Researcher: The binder covers a mostly helical surface of the target, along with a loop and some strand residues. The target is a bacterial GIY-YIG domain-containing protein, and the binder is a nanobody, numbered sequentially along its chain.

Target: MDDAYVYILRCSDNSLYTGWTNDIKNRLDKHNKGKGAKYTRARRPCKLVFYKKVNNKNKAMQIEYRIKRLNKKYKENIVDNFDRKKLELID

Starting binder: QVQLQESGGGLVQPGGSLRLSCAASGDVSSIIVMGWYRQSPGKQRELVATINVDGRTYHVYSVKGRFTISRENAKNAWYLQMNSLKPEDTGVYYCHALTNTLTESWGQGTQVTVSS

In silico complex, binder last:
């Protein structure tokens, strides 16, 4: 079973976008080529500012749903607590 | 780290009520979603209800209208009021927390038995 990820992007208007994927690198590339989501297409470039590997797709979807419904300040808190060194593991 | 402890389980007749309590300790300021799950014998643990840090709640269909999740910020606690209990509500109930690093914490569980 492939692992799944919950992630957050910082968009060009300083807003945050939450998603899930089984392939972070591929998904980020799609967002920045305008093939990801309507929200991010209009706000490119978007950069990865948070991700977390989770056990499976269902868990990723559940966590994504919970995060999407949070006020922005709590999403910013998630981003602020993210270990920036982990971004190197994706590149 | 966040530690969780449940209380309030027990034996109750169909149609009765119970109130479960969850007390959180440790890094409680990191909690962004609080919840209750349950596990019936031979089945997988399933979500019952959540309340997030900004107060928004969710209840699964099978308990909607009968169960109510709530929280008490001053005590770092959340609750599950269970009314109109049915035999199918029998199981071990676990409190659950999701933190701002997306780490999950679980309590040890409290038994709820609904039997005539």

Modeller: All structures and outcomes here are computed, coming from comparisons of predicted interfaces rather than from measurements.

Researcher: The first round makes two mutations in the binder's CDR2, D54->N and Y58->I. D54 hydrogen-bonds to the target's N71 backbone and lies against Y74, while Y58 has no steady contact. Does binding improve?

Modeller: No, it is predicted to bind worse. No reliable pose emerges, so the cause is unclear, and the starting design stays.

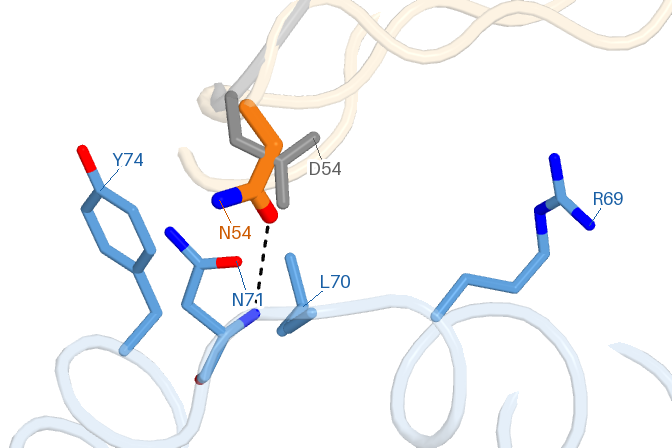
D54->N near target L70, N71 and Y74, with the old side chain gray, the new one orange and target residues blue. These views use one predicted model apiece and draw its polar contacts as dashes; some don't hold up in repeat predictions, and the text doesn't count them.

Researcher: How would you classify N52->T with Y58->F? The binder's N52 rests on target L70, and Y58 has no regular partner.

Modeller: Neutral for predicted affinity, so neither is kept. T52 still meets L70 and F58 stays uninvolved, suggesting that both tolerate conservative changes.

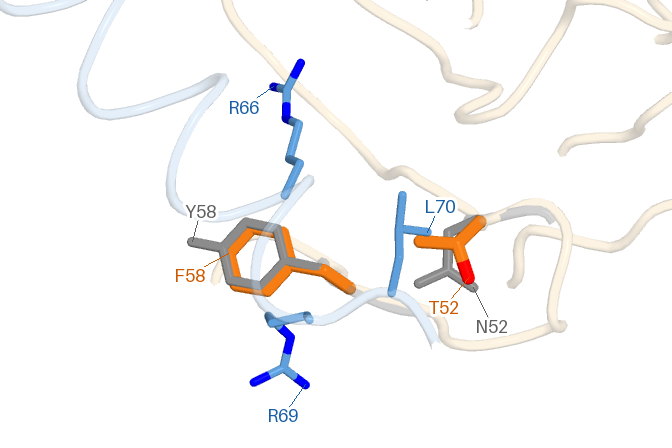
N52->T and Y58->F with target R66, R69 and L70.

Researcher: Next come I32->V in CDR1 and R56->Y in CDR2. I32 touches target I78. R56 hydrogen-bonds to target R69's backbone but lies against its like-charged side chain. Is this a downgrade?

Modeller: No, a predicted upgrade, and it becomes the best design so far. V32 meets L70, and Y56 lies against R69 without the repulsion, which may help. In CDR3, L98 gains target I67 and T101 gains a backbone hydrogen bond to target K52.

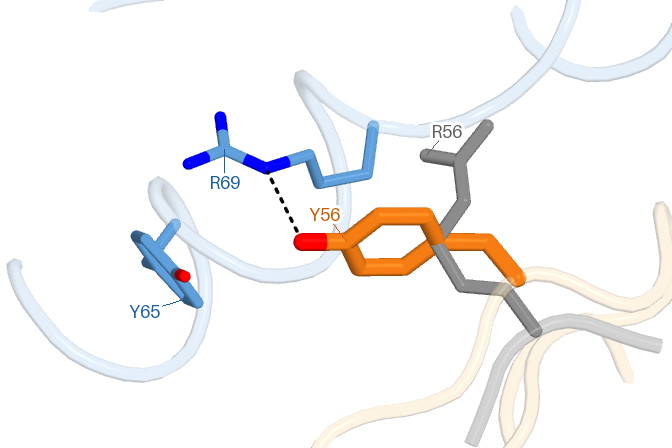
R56->Y beside target Y65 and R69.

Researcher: V33 sits against target R66, and N52 against target L70. Following V33->E and N52->W, how does the binder compare?

Modeller: It is predicted to bind far worse, with no trustworthy pose. Glutamate might seem to suit arginine, but burying a charge is costly, and tryptophan may crowd L70.

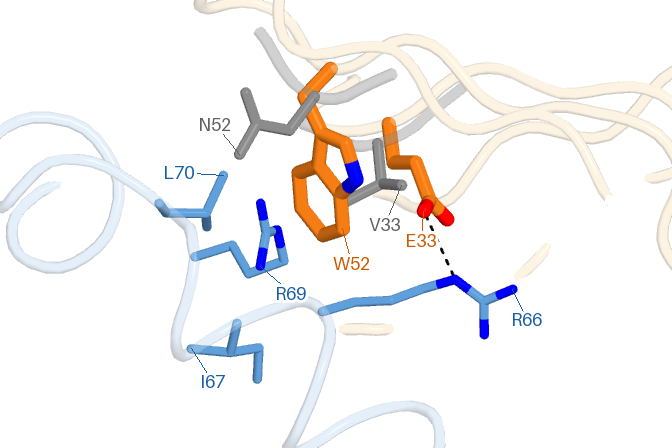
N52->W and V33->E with target R66, R69 and L70.

Researcher: Are D54->Y and T101->P harmful or helpful? D54 holds target N71 and Y74, and T101 has that backbone bond to target K52.

Modeller: Very harmful, by prediction, and the pose is uncertain. Tyrosine may be too long here, or proline may distort CDR3.

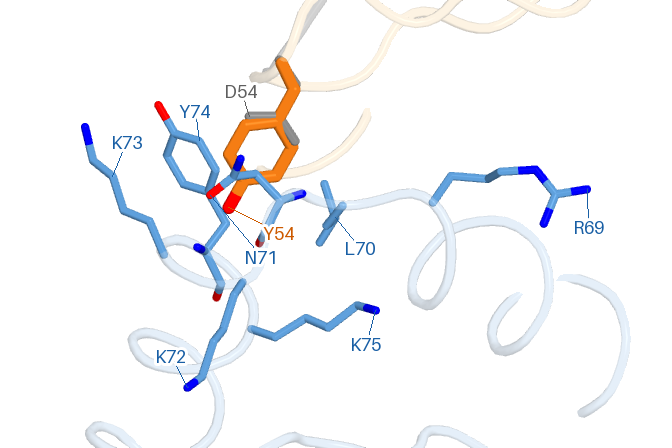
D54->Y laid onto the earlier design's pose, near target L70, N71 and Y74.

Researcher: Can D54->N with N100->Q out-bind the best design so far? D54 hydrogen-bonds to target N71, and N100 in CDR3 to target N77.

Modeller: No, it falls short in the prediction. N54 keeps its backbone bond and adds L70, but Q100 only grazes N77, and L98 leaves I67. The longer amide may be misplaced, though N54 also featured in the earlier loss.

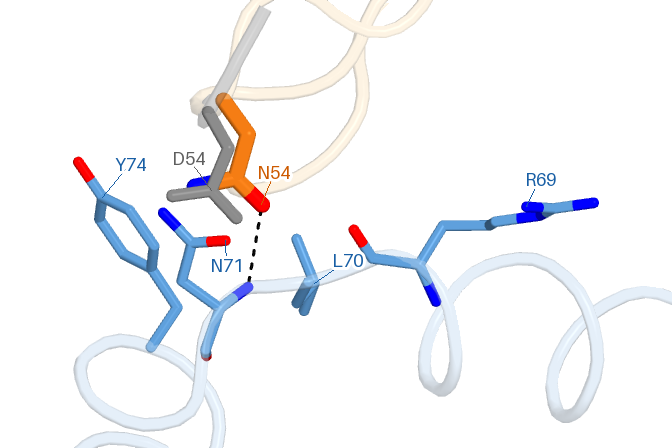
D54->N with target L70, N71 and Y74.

Researcher: Does N100->D with T103->S improve binding? N100 bonds to target N77, while T103 just brushes target K52.

Modeller: No, predicted binding drops sharply, without a credible pose. Aspartate cannot donate a side-chain hydrogen bond as asparagine can, which might matter at N77, but S103 could contribute.

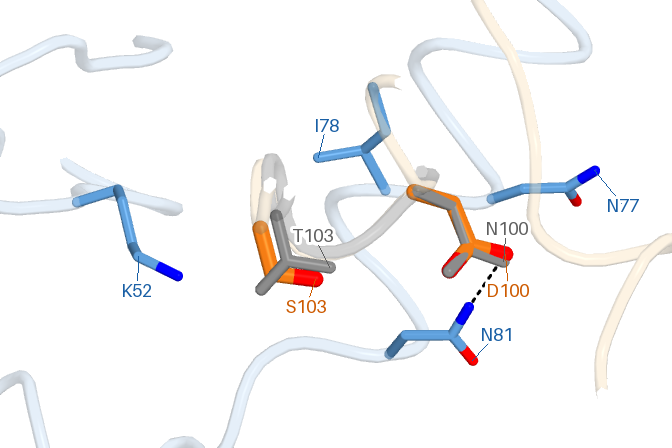
N100->D and T103->S with target K52, N77 and N81.

Researcher: Classify T50->V with L102->A. The binder's T50 in CDR2 hardly reaches target R66. L102 in CDR3 nestles among target V6, F50, K52, I63 and I67.

Modeller: Strongly affinity-reducing in the model, with no settled pose. Alanine probably leaves that largely hydrophobic pocket empty, although V50 is not tested alone.

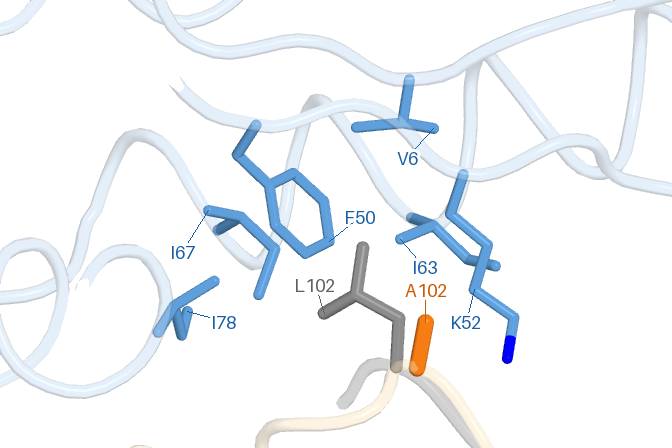
L102->A laid onto the earlier design's pose, among target V6, F50, I63 and I67.

Researcher: Is V33->L with L102->W a downgrade? V33 lies on target R66, and L102 occupies that pocket.

Modeller: Yes, a large predicted downgrade, again with no dependable pose. Tryptophan may overfill the pocket. Losses with both smaller and larger residues suggest a leucine-sized space, though each came with another mutation.

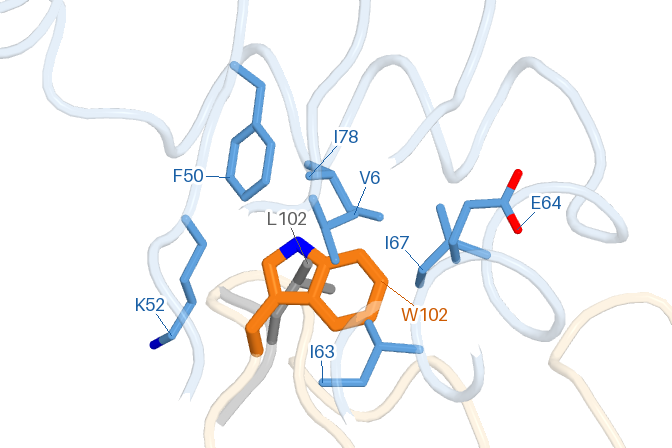
L102->W laid onto the earlier design's pose, among target V6, F50, I63 and I67.

Researcher: T50 skims target R66, and Y56 leans on target R69. How does the binder compare after T50->Y and Y56->E?

Modeller: It is predicted to bind better, and both mutations carry forward. Y50 packs against R66 and E56 forms a salt bridge with R69, though T101 loses its backbone bond. An aromatic ring and a carboxylate each suit arginine, so either or both could explain the gain.

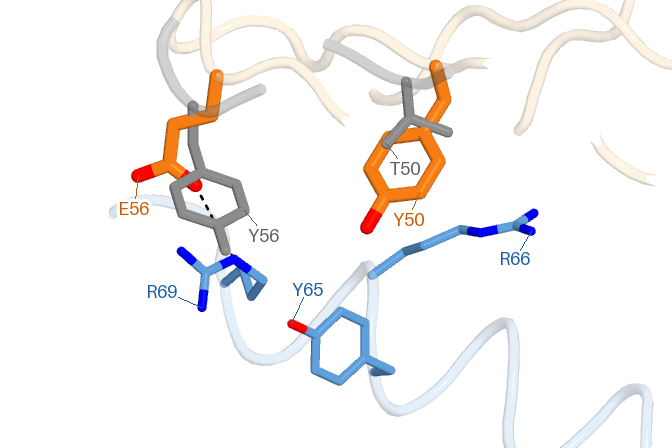
Y56->E and T50->Y with target Y65, R66 and R69.

Researcher: Do V33->I and N52->A hurt or help? V33 contacts target R66, and N52 contacts target L70.

Modeller: Neither, the prediction suggests, so they are dropped. I33 keeps R66. A52 and V32 largely let go of L70, while D54 picks it up, perhaps compensating.

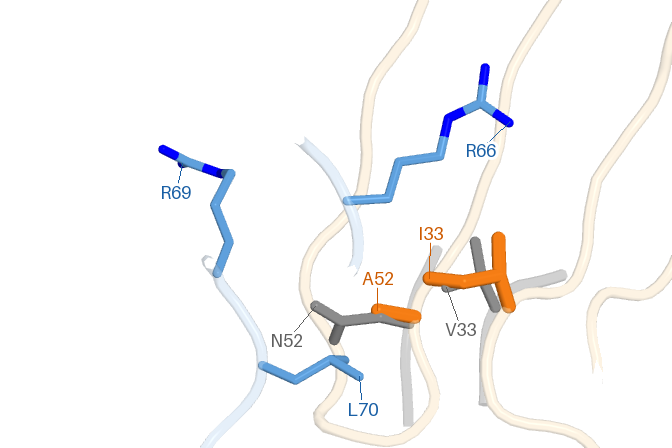
V33->I and N52->A with target R66, R69 and L70.

Researcher: Can V33->I with V53->G beat the best design so far? V33 meets target R66, and V53 in CDR2 meets target Y74.

Modeller: No, it is predicted to fall far short. I33 touches R66 and L70, while G53 swaps packing on Y74 for a backbone hydrogen bond. Since I33 was tolerated last round, glycine is the likelier cause, removing a hydrophobic contact and loosening the loop.

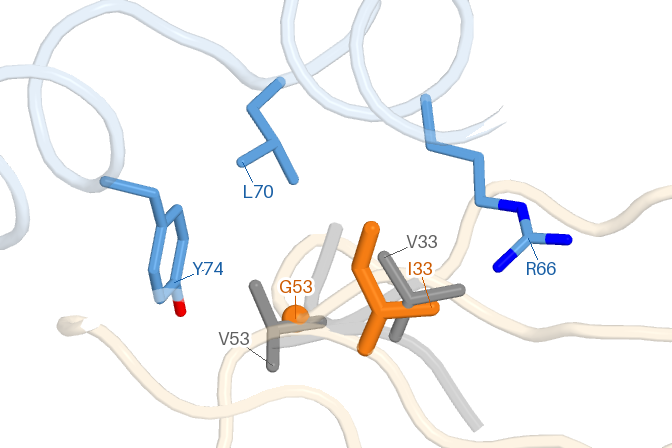
V33->I and V53->G with target R66, L70 and Y74.

Researcher: Does E56->M with L98->T strengthen binding? E56 pairs with target R69, and L98 covers target I63 and I67.

Modeller: No, modelled binding weakens. M56 merely rests on R69. T98 and the binder's E104 make polar contacts with R66, which Y50 leaves. These apparently cannot replace the original salt bridge and hydrophobic packing.

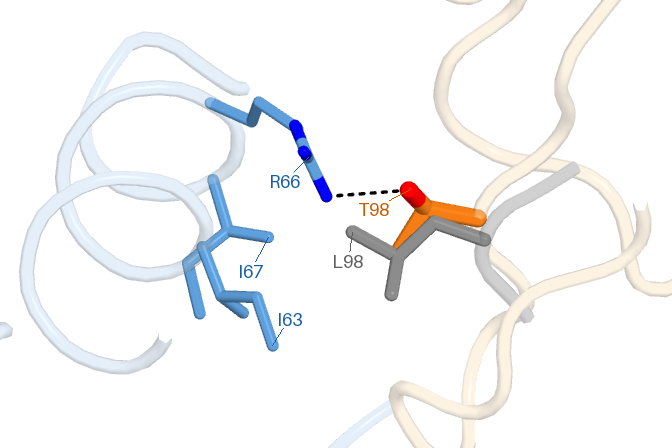
L98->T near target I63, R66 and I67.

Researcher: Where would you class Y50->T with T101->N? Y50 lies along target R66, and T101 lightly touches target F50, K52 and N81.

Modeller: Affinity-reducing, as computed. N101 regains the backbone bond to K52, but T50 scarcely reaches R66. That is consistent with the tyrosine ring being useful.

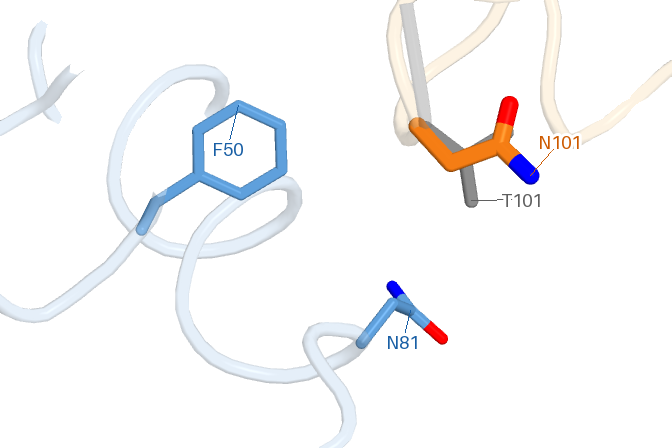
T101->N near target F50 and N81.

Researcher: Should D54->T with L98->W count as a downgrade? D54 engages target N71 and Y74, and L98 sits on target I63 and I67.

Modeller: Yes, a steep predicted one, and the binder cannot be placed reliably. Tryptophan could be too bulky against the helix, or branched threonine could fit poorly beside N71.

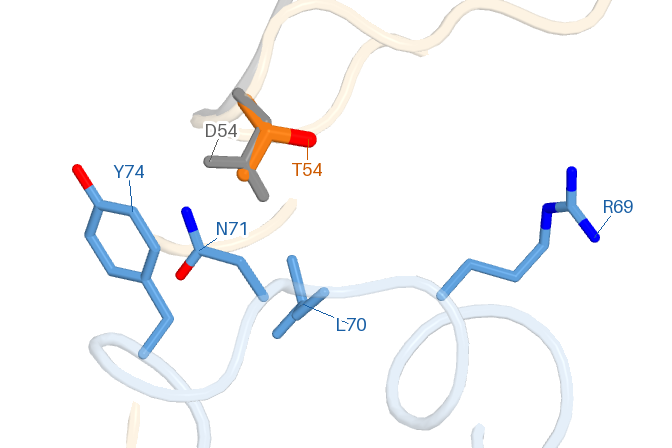
D54->T with target L70, N71 and Y74.

Researcher: D54 bonds to the target's N71 backbone, and T103 makes glancing contact with target K52. How does the binder fare with D54->H and T103->F?

Modeller: It is predicted to bind better, making this the best design so far. H54 keeps the backbone bond and packs against L70, N71 and Y74, while N52 releases L70. F103 still only brushes K52. The contacts point to histidine's compact, polar ring, but no variant separates the two mutations.

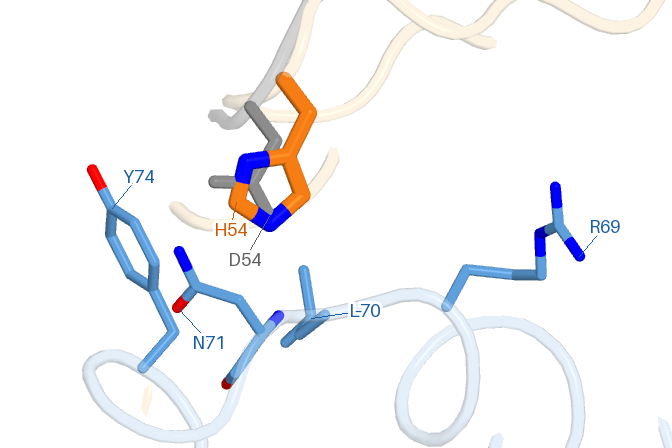
D54->H with target L70, N71 and Y74.

Researcher: Are N100->W and F103->L helpful or harmful? N100 hydrogen-bonds to target N77, and F103 grazes target K52.

Modeller: Very harmful, according to the prediction. L103 remains peripheral. W100 spreads over N77, I78 and N81 without the hydrogen bond, while L98 loses I63 and L102 loses V6 and I78. The large ring may lever CDR3 out of place.

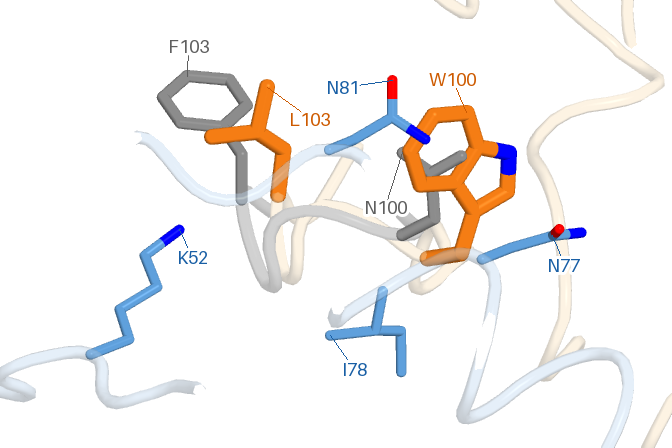
N100->W and F103->L with target K52, N77, I78 and N81.

Researcher: Can Y50->T with E56->R out-bind the best design so far? Y50 packs against target R66, and E56 pairs with target R69.

Modeller: No, its predicted binding is far weaker. Both restored residues make only faint contact with those arginines, and L98 and L102 lose some packing. Giving up the ring and facing R69 with a positive charge probably both cost something.

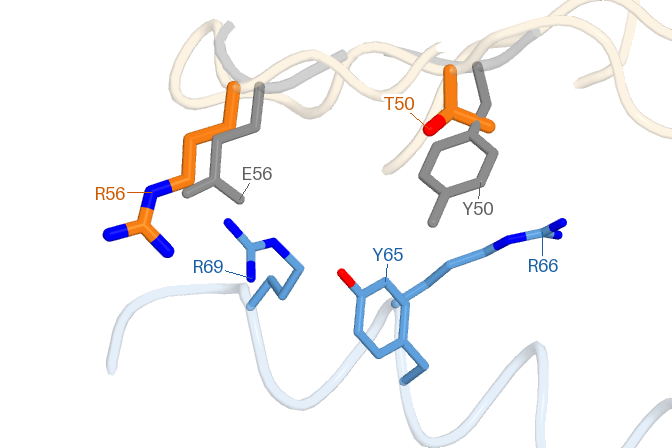
Y50->T and E56->R with target Y65, R66 and R69.

Researcher: Does V53->M with E104->W improve binding? V53 rests on target Y74, and E104 in CDR3 forms a salt bridge with target K59.

Modeller: No, it is predicted to be much worse, with no convincing pose. Tryptophan cannot make that salt bridge, and methionine may fit poorly against Y74.

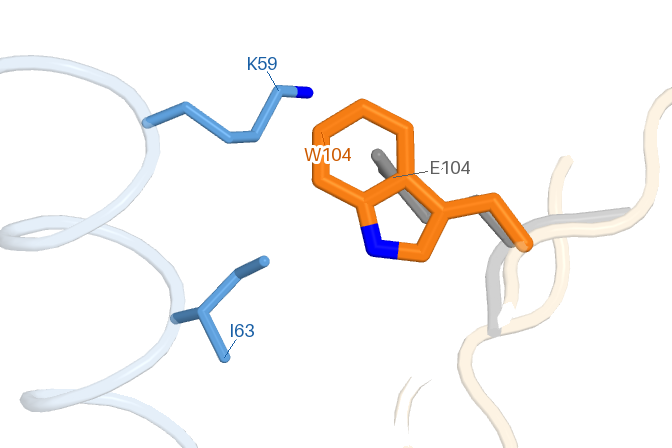
E104->W laid onto the earlier design's pose, near target K59 and I63.

Researcher: Which design is best overall?

Modeller: The one carrying I32->V, T50->Y, R56->E, D54->H and T103->F. It is predicted to bind far better than the start, with a confidently modelled interface.

Final binder: QVQLQESGGGLVQPGGSLRLSCAASGDVSSIVVMGWYRQSPGKQRELVAYINVHGETYHVYSVKGRFTISRENAKNAWYLQMNSLKPEDTGVYYCHALTNTLFESWGQGTQVTVSS

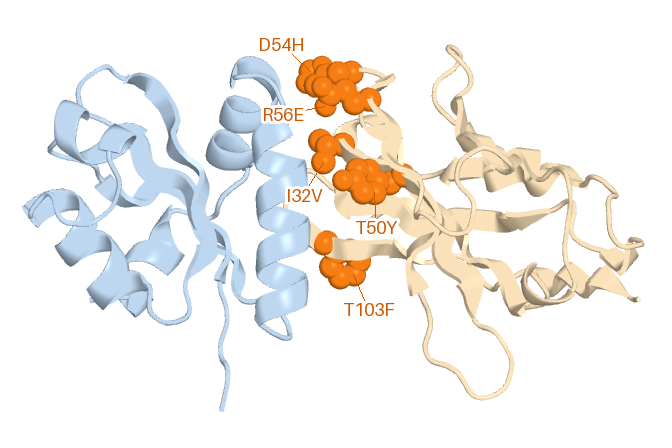
The whole final complex, with the target pale blue, the binder pale orange and side chains that differ from the start as orange spheres.

Researcher: What does this target want from a binder?

Modeller: The predictions favor hydrophobic side chains of moderate size in CDR3, with L102 in the pocket around target V6, F50, I63 and I67, and L98 on I63. They favor acidic partners for two of the target's positive charges, E56 for R69 and E104 for K59. Target R66 is met by the binder's Y50 and V33, plus a hydrogen bond from framework Y37.

Around target L70, N71 and Y74, they favor compact residues, V32, V53 and H54, with the histidine bonding to N71's backbone. Target N77 is best served by the short, neutral amide of N100.

They disfavor a positive charge opposite R69, shrinking the side chains at binder positions 53 and 102, and tryptophan at each position where it was tried. Because the mutations came in pairs, these preferences remain inferences about any single residue.